# A nanobody against a Pentapetalae HMA domain: the interface, swap by swap

## The sequences and the site

The target is an HMA domain-containing protein from Pentapetalae, possibly one domain of a longer protein. The binder is a nanobody, and its three variable loops do the contacting. Both chains are numbered sequentially from their first residue.

Target sequence: MANVVELKVGLHCDECIKKILRAIKKIEDIETYDIDKQLSKVTVTGNVTTEEVIKVIHKVGKQASNWGQQEPSADNCYSYSV

Starting nanobody: EVQLQASGGGLVQAGGSLRLSCAASGRTFSIKEMAWFRQAPGKEREFVTAIDVKYGLASYTDSVKGRFTISRDNAKNTVYLEMNSLKPEDTAVYYCATLLRGLGKKGYRESKFNYWGQGTQVTVSS

In silico complex, binder last:
Amino acid sequence: MANVVELKVGLHCDECIKKILRAIKKIEDIETYDIDKQLSKVTVTGNVTTEEVIKVIHKVGKQASNWGQQEPSADNCYSYSV
Amino acid sequence: EVQLQASGGGLVQAGGSLRLSCAASGRTFSIKEMAWFRQAPGKEREFVTAIDVKYGLASYTDSVKGRFTISRDNAKNTVYLEMNSLKPEDTAVYYCATLLRGLGKKGYRESKFNYWGQGTQVTVSS
Repeated sequence: MANVVELKVGLHCDECIKKILRAIKKIEDIETYDIDKQLSKVTVTGNVTTEEVIKVIHKVGKQASNWGQQEPSADNCYSYSV
Repeated sequence: EVQLQASGGGLVQAGGSLRLSCAASGRTFSIKEMAWFRQAPGKEREFVTAIDVKYGLASYTDSVKGRFTISRDNAKNTVYLEMNSLKPEDTAVYYCATLLRGLGKKGYRESKFNYWGQGTQVTVSS
């Protein structure tokens, strides 16, 4: 059963986005993905749940929330080591 | 429509190196990923490697990890495949291909790719 999962994720630089892409590509049941840096929005489709995708993103050190909830955790890209 | 031109193939001794190029033209703004496949005589075309053209995340089939490197030059709409430590079993026609959408881990099947280049022959002699 395919779902559309839409998340708000801090997407401030290409390295942050690359980490998130890598995490998403580890999920076997994802069929498609889209990343919108301007909206800080990650969309995936497949046999996955929102909670499942959030947990995978969290494992790589990034915050994510359901799209349309309160604002996401900011500045993960810039603040990770400085 | 996207046109793909692969080049750089040739004959090389085992242990040698080659660099393949795949240049894209046409409506290149629509390309999400570029990939290399290969087809040895009498075998099915198999996935070798892919790269996300915007963010640079590369994926490799297990048999080439550590030996092959895919890279991109977005100004030229070109991807490169640097092949090192070549083995006779790497002998094949190498094809480049494009995806117009992002696909998950198991999506690198031949049937999912939208545009294909002509192949370039790589021959590795023992």

The structures here were modelled and the binding outcomes calculated from them, so every effect below is a prediction, not a measurement.

The site has three parts: a helix face (Asp14, Ile17, Lys18, Leu21, Arg22, Ile24, Lys25), a loop (Ile27 to Ile30) and the start of a strand (Glu31 to Tyr33). It mixes greasy residues with both charges: basic on the helix, acidic at Glu28, Asp29 and Glu31.

In the starting model, the nanobody's first loop put Glu33 in a salt bridge with target Lys25 and a hydrogen bond with target Tyr33. From the second loop, Asp52 lay against Leu21 and hydrogen-bonded to Tyr33, while Tyr55 and Leu57 covered the helix. In the third loop, Gly102 and Gly104 paired backbone to backbone with Tyr33 and Glu31. The backbone of Leu103 and the residue Tyr108 each hydrogen-bonded to Lys25, and Lys106 formed a salt bridge with Asp29.

## Glu33 and its neighbors

The first candidate was p.Glu33Asp + p.Gly56Trp vs. the starting design, predicted binding: a large advantage to the starting design, which was kept. Glu33 had been bridging target Lys25, and Gly56, in the second loop, only grazed Lys18. The model gave no pose worth trusting for the variant, so its new contacts are unknown. Aspartate keeps the negative charge on a shorter side chain, which may have weakened the reach to Lys25, but the bulky tryptophan came along and the two can't be separated.

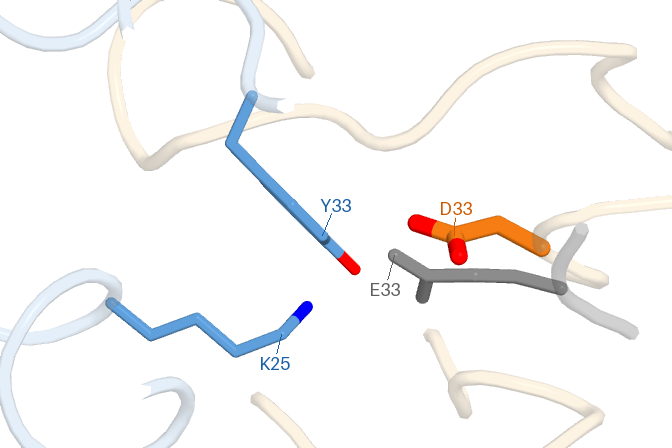
Close-up of p.Glu33Asp, with the old side chain in gray, the new one in orange and target residues Lys25 and Tyr33 in blue. Throughout, dashed lines are the polar contacts of just the one model drawn; the text counts only contacts that most of the models share.

What p.Glu33Leu + p.Gly104Arg did to predicted binding, relative to the best design so far, was reduce it. The starting design stayed in place. Leucine has no charge to offer Lys25. Gly104, in the third loop, had been pairing with the backbone of target Glu31, and arginine put a long side chain there. Again there was no reliable pose, so the loss of charge is only a likely contributor.

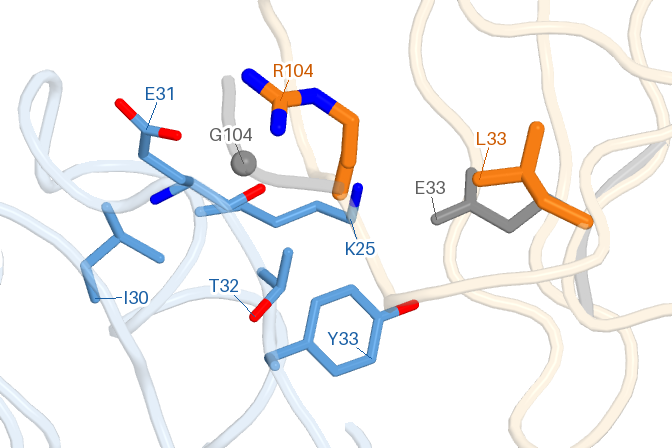
Close-up of p.Gly104Arg and p.Glu33Leu, laid onto the earlier design's pose, with target residues Lys25, Ile30, Glu31, Thr32 and Tyr33.

Model output for p.Glu33Tyr + p.Asp52Trp: impaired binding to the target, so the starting design was still the one to build on. Both swaps replaced an acid with a large aromatic. Glu33 had its salt bridge with Lys25, and Asp52 its hydrogen bond with target Tyr33. The pose was too uncertain to show what replaced them. Losing two negative charges beside a lysine probably didn't help, though the share of each swap is unknown.

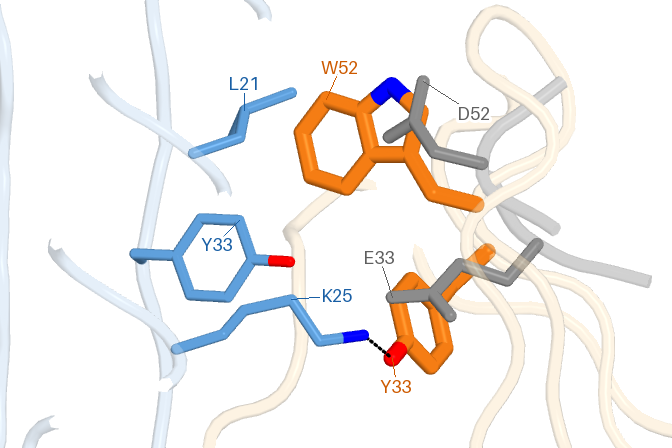
Close-up of p.Asp52Trp and p.Glu33Tyr, with target residues Leu21, Lys25 and Tyr33.

## The tip of the third loop, and Gly102

Next came p.Lys105Arg + p.Lys106Arg vs. the best design so far, predicted binding: advantage to the variant, which was carried forward. Lys105 had made only slight contact with Lys25. Arg105 lay against Lys25 and Glu28 and formed a salt bridge with Glu28. At 106, the salt bridge moved from Asp29 to Glu28. Both swaps kept the positive charge, and arginine's larger charged group plausibly suits this acidic stretch. The pair was tested together, so neither gets sole credit.

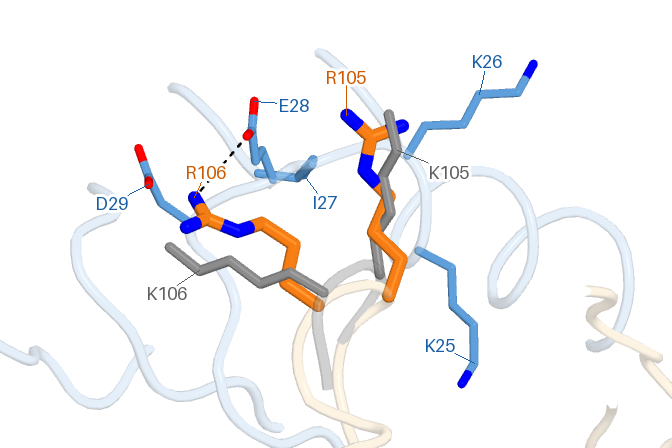
Close-up of p.Lys105Arg and p.Lys106Arg, with target residues Lys25, Lys26, Ile27, Glu28 and Asp29.

What p.Gly102Leu did to predicted binding, relative to the best design so far, was reduce it, and the double-arginine design was kept. Gly102 paired backbone to backbone with target Tyr33. This was a single swap, so the drop belongs to it, but without a dependable pose we can't see whether that pairing survived. Leucine's bulk next to the strand is the natural suspect.

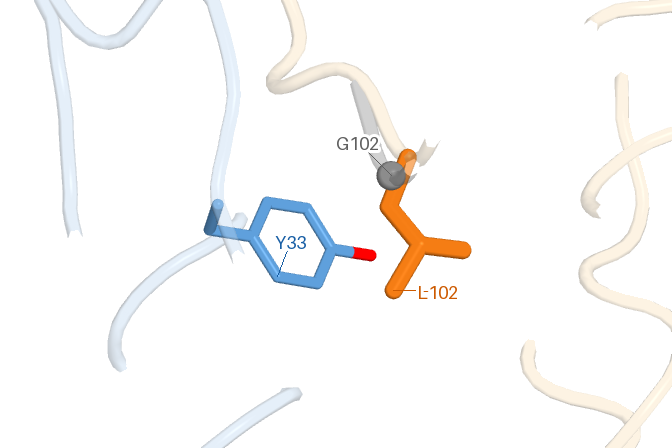
Close-up of p.Gly102Leu, with target residue Tyr33.

## Position 52 in the second loop

Model output for p.Asp52Glu: strongly improved binding to the target, and the swap was carried forward. The contacts at 52 itself don't explain it. Glu52 still lay against Leu21 but lost the hydrogen bond with target Tyr33. The gains were at Arg106, which now hydrogen-bonded to the backbone of Glu28 and formed a salt bridge with Asp29. Glutamate has the same charge as aspartate on a longer side chain, and that extra length may have let the loops settle differently.

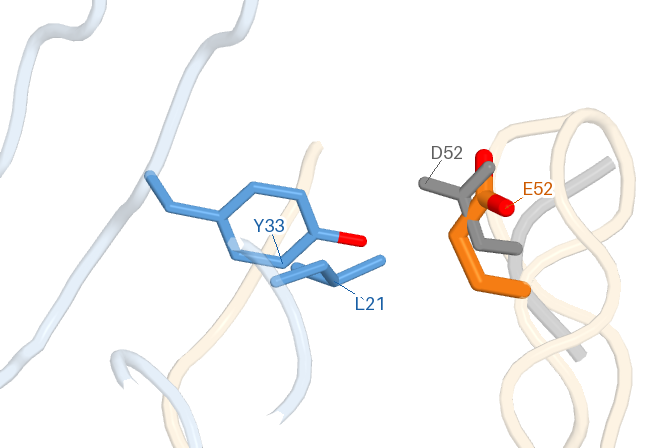
Close-up of p.Asp52Glu, with target residues Leu21 and Tyr33.

## The two glycines facing the strand

The next candidate was p.Gly102Ala + p.Gly104Met vs. the best design so far, predicted binding: a large advantage to the latter, which was retained. Both backbone pairings, with Tyr33 and Glu31, were still there. Met104 even added contact with Ile24, Ile30, Glu31 and Tyr33. In exchange, Leu57 left Lys18 and the Leu103 backbone lost its hydrogen bond to Lys25. The likely reading is that added bulk at the glycines shifted the neighboring contacts, though the two swaps can't be told apart.

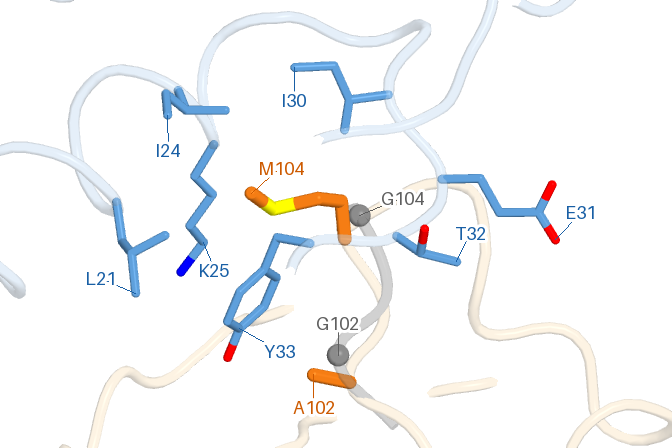
Close-up of p.Gly104Met and p.Gly102Ala, with target residues Leu21, Ile24, Lys25, Ile30, Glu31, Thr32 and Tyr33.

## Leu57 against the helix

What p.Leu57Val did to predicted binding, relative to the best design so far, was reduce it. The Glu52 design remained the reference. Leu57 had covered Lys18, Leu21, Arg22 and Lys25, and valine reached all but Lys25. Arg106 also lost its hydrogen bond to the Glu28 backbone. Tyr55 picked up Lys18, and Arg105 gained a backbone pairing with Ile30, but neither made up the difference. Valine is smaller, so it probably covers the helix less well.

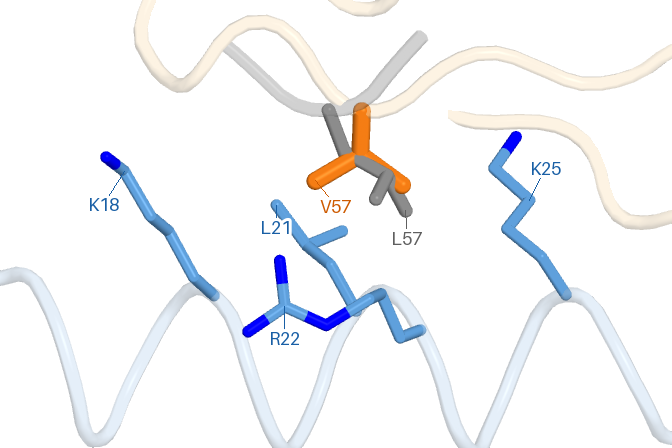
Close-up of p.Leu57Val, with target residues Lys18, Leu21, Arg22 and Lys25.

Model output for p.Leu57Val + p.Lys112Met: impaired binding to the target, and the best design so far didn't change. Val57 now touched only Leu21 and Arg22. Lys112, in the third loop, had no steady contact with the target, and Met112 made just a faint one with Glu31 and Thr32. The smaller side chain at 57 is again a reasonable explanation, and the methionine showed no sign of compensating for it.

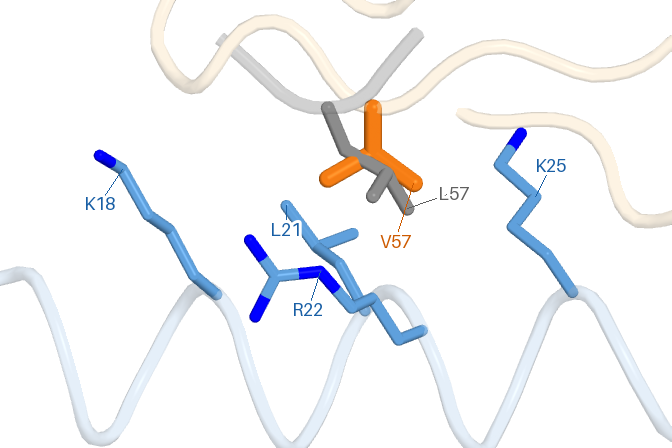
Close-up of p.Leu57Val, with target residues Lys18, Leu21, Arg22 and Lys25.

## Positions 102, 104 and 105 along the third loop

Then p.Phe29Ser + p.Gly102Leu vs. the best design so far, predicted binding: a large advantage to the latter, which stayed. Leu102 kept the backbone pairing with Tyr33, lay against that tyrosine, and added a backbone hydrogen bond to Thr32. However, Glu33 lost its hydrogen bond with target Tyr33, and Leu57 lost Lys18. Residue 29, in the first loop, had no steady target contact before or after. Leucine's size may again be a problem at 102, but the serine at 29 could have contributed.

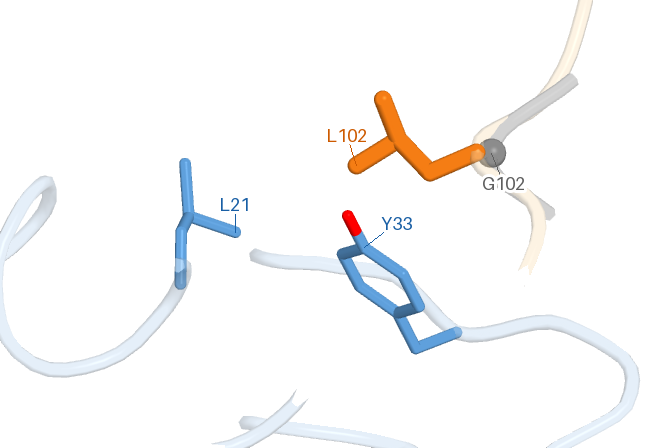
Close-up of p.Gly102Leu, with target residues Leu21 and Tyr33.

What p.Glu33Ile + p.Gly104Pro did to predicted binding, relative to the best design so far, was reduce it by a large margin, so nothing was carried forward. Isoleucine can't form a salt bridge with Lys25. Proline has no backbone N-H to offer in a hydrogen bond, which is a poor match for a position that paired through its backbone with Glu31. With no trustworthy pose, this remains an inference about the pair.

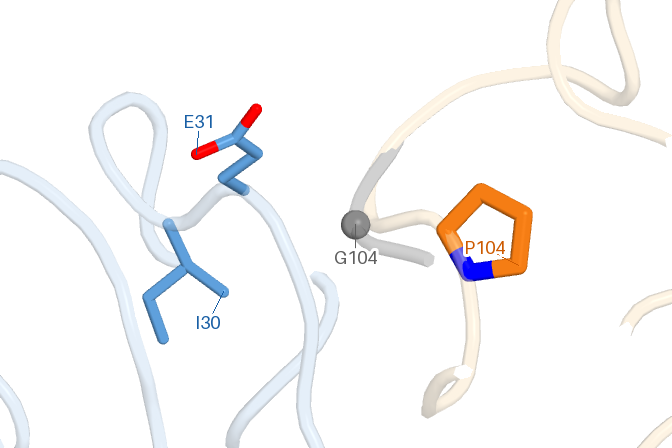
Close-up of p.Gly104Pro, with target residues Ile30 and Glu31.

Model output for p.Gly102Ser + p.Arg105Pro: improved binding to the target, and both swaps were carried forward. Ser102 kept the backbone pairing with Tyr33 and now also lay against its side chain. Pro105 gave up Arg105's salt bridge with Glu28 and instead rested on Lys25, Ile27 and Glu28. Tyr55 gained Leu21, while Glu33 lost its hydrogen bond with target Tyr33. Compact, partly greasy proline may suit this surface, but the gain belongs to the pair.

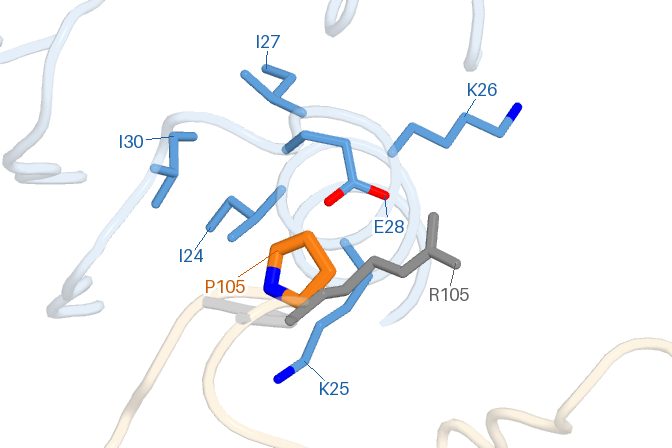
Close-up of p.Arg105Pro, with target residues Ile24, Lys25, Lys26, Ile27, Glu28 and Ile30.

Next, p.Phe29Ser + p.Ser102Leu vs. the best design so far, predicted binding: a large advantage to the latter, which was kept. Leu102 made the same listed contacts with Tyr33 as Ser102 had, and position 29 still had no steady contact. The visible loss was elsewhere, where Glu52 no longer lay against Leu21. Leucine's extra bulk could be behind that, but the contacts don't settle it.

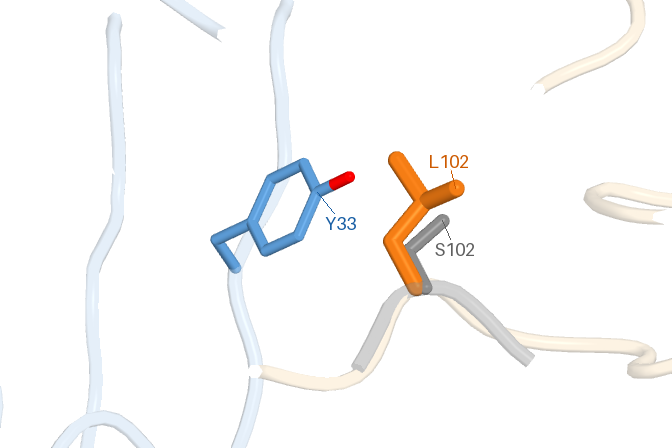
Close-up of p.Ser102Leu, with target residue Tyr33.

## Leu57 and the third loop together

What p.Leu57Val + p.Pro105Arg did to predicted binding, relative to the best design so far, was reduce it by a large margin. The Ser102/Pro105 design held its place. Arg105 recovered the salt bridge with Glu28 and paired through its backbone with Ile30, but it lost Ile27. Val57 lost Lys18, and Arg106 lost its hydrogen bond to the Glu28 backbone. The smaller valine probably cost some helix coverage, and the regained salt bridge didn't offset the combined losses.

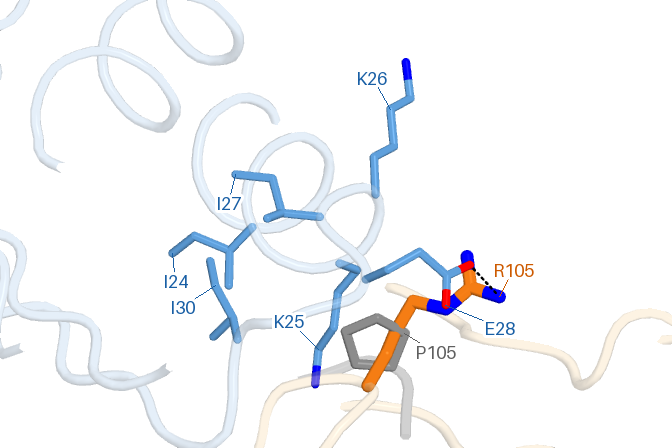
Close-up of p.Pro105Arg, with target residues Ile24, Lys25, Lys26, Ile27, Glu28 and Ile30.

Model output for p.Leu57Val + p.Ser102Leu: impaired binding to the target, with the best design so far unchanged. On paper almost nothing was lost. Val57 still touched Lys18, Leu21 and Arg22, Leu102 kept both its contacts with Tyr33, and Arg106 gained contact with Glu28. The contact list doesn't explain this one. It may miss how fully each side chain fills its space.

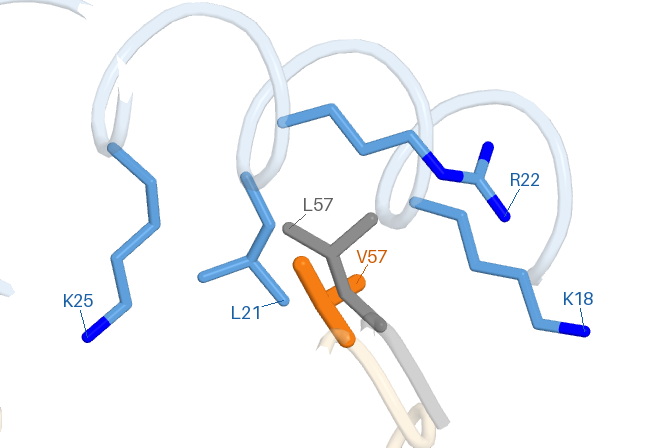
Close-up of p.Leu57Val, with target residues Lys18, Leu21, Arg22 and Lys25.

## Fine detail at 102, 105 and 104

The single swap p.Ser102Asn vs. the best design so far, predicted binding: advantage to the latter, which stayed. Asn102 kept the pairing and the contact with Tyr33, and Glu33 regained its hydrogen bond with that tyrosine. Against that, Glu52 lost Leu21, Leu57 lost Lys18, and the Leu103 backbone lost Lys25. Asparagine is polar like serine but larger, so size is the likelier issue.

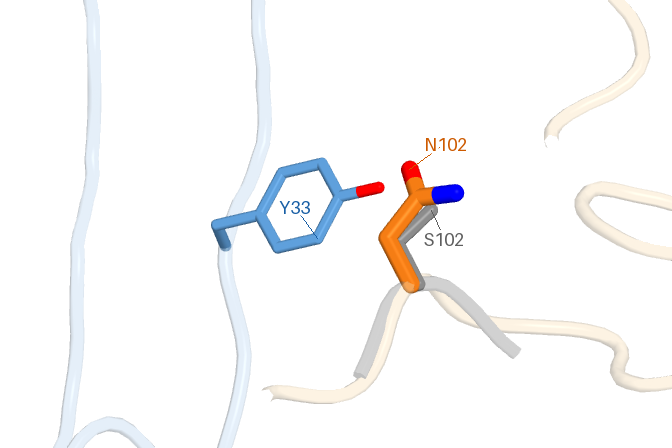
Close-up of p.Ser102Asn, with target residue Tyr33.

What p.Pro105Arg + p.Lys112Met did to predicted binding, relative to the best design so far, was reduce it by a large margin, and Pro105 was retained. Pro105 had rested on Lys25, Ile27 and Glu28, while Lys112 had no steady contact. There was no reliable pose for the variant, so the contacts can't say what went wrong or which swap was responsible.

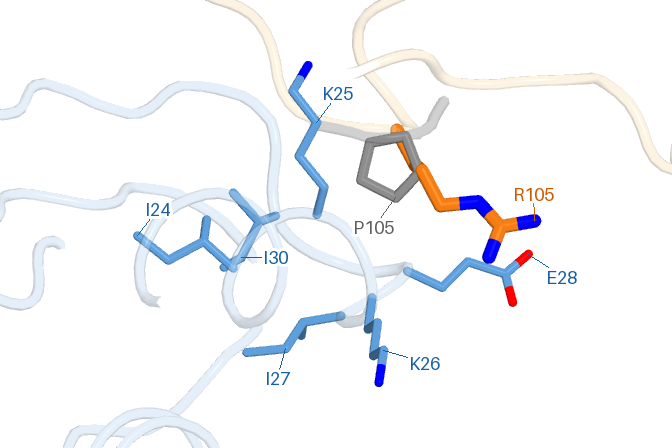
Close-up of p.Pro105Arg, with target residues Ile24, Lys25, Lys26, Ile27, Glu28 and Ile30.

Model output for p.Lys54Ser + p.Pro105Arg: strongly impaired binding to the target, so the best design so far carried on. Arg105 touched only Glu28, with no salt bridge this time, and lost Lys25 and Ile27. Residue 54, in the second loop, had no steady contact either way. Arginine's charge may sit poorly near Lys25, but removing the lysine at 54 could matter too.

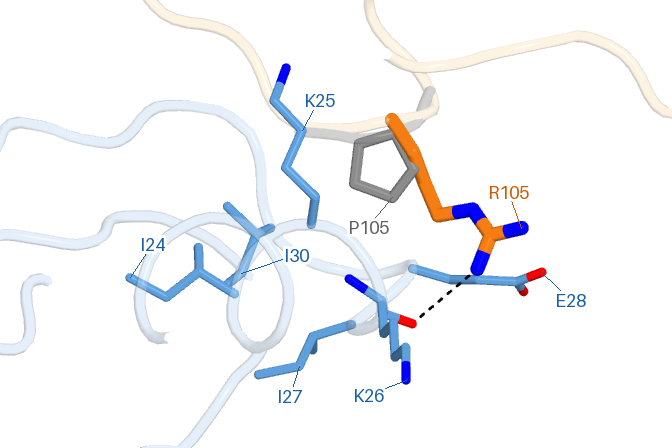
Close-up of p.Pro105Arg, with target residues Ile24, Lys25, Lys26, Ile27, Glu28 and Ile30.

Last came p.Gly104Ala vs. the best design so far, predicted binding: a large advantage to the latter. Ala104 kept the backbone pairing with Glu31 and added contact with Ile30. But Glu52 lost Leu21, Leu57 lost Lys18, and Pro105 lost Ile27. Alanine adds just one methyl group, so this spot seems to have very little spare room.

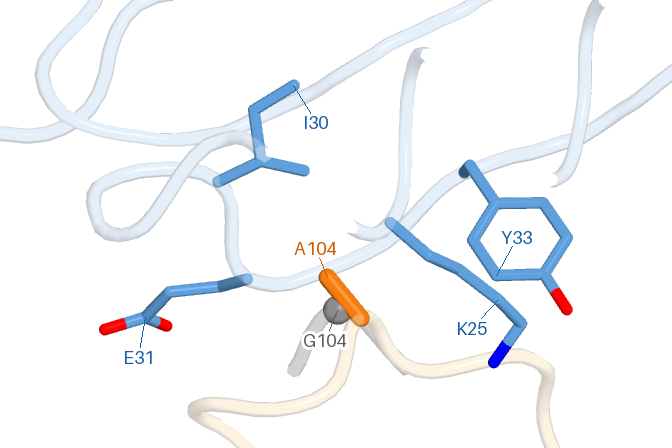
Close-up of p.Gly104Ala, with target residues Lys25, Ile30, Glu31 and Tyr33.

The overall best was therefore the design carrying p.Asp52Glu + p.Gly102Ser + p.Lys105Pro + p.Lys106Arg relative to the start, with predicted binding far better than the starting nanobody's.

Final nanobody: EVQLQASGGGLVQAGGSLRLSCAASGRTFSIKEMAWFRQAPGKEREFVTAIEVKYGLASYTDSVKGRFTISRDNAKNTVYLEMNSLKPEDTAVYYCATLLRSLGPRGYRESKFNYWGQGTQVTVSS

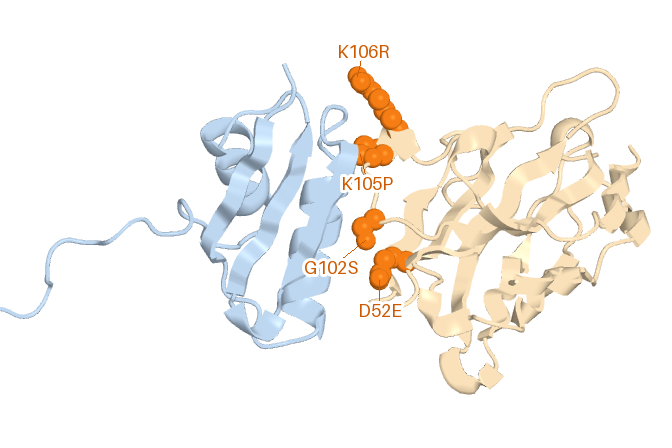
The whole final complex, with the target in pale blue, the binder in pale orange and the side chains that differ from the start as orange spheres.

## What this target wants from a binder

Against the helix, the predictions favor leucine at 57. Valine lost alone and in every combination, even when it touched the same residues. Tyr55 also covers the helix, but it was never swapped.

Near Lys25 and Tyr33, they favor glutamate at both 33 and 52. At 52, the step up from aspartate was tested alone and was large. At 33, aspartate, leucine, tyrosine and isoleucine all lost, but always with a second swap alongside.

Along the strand, they favor a small residue at 102 and glycine at 104. Leucine and asparagine each lost at 102 as single swaps. Serine did well there, but it arrived with Pro105, so its own share is unknown. At 104, alanine alone was costly, and arginine, methionine and proline lost in pairs.

Facing the acidic loop, arginine at 106 looks suitable, though it was only tested together with a swap at 105. Proline at 105 is favored more tentatively: it arrived with Ser102, and each return to arginine lost badly but had a companion swap.

What to avoid is bulk next to the strand, trimming at 57, and judging a design by its contact list. Several candidates gained contacts and still lost. The hydrogen bond between Glu33 and target Tyr33 even came back in three of the weaker ones, so it's a poor guide by itself.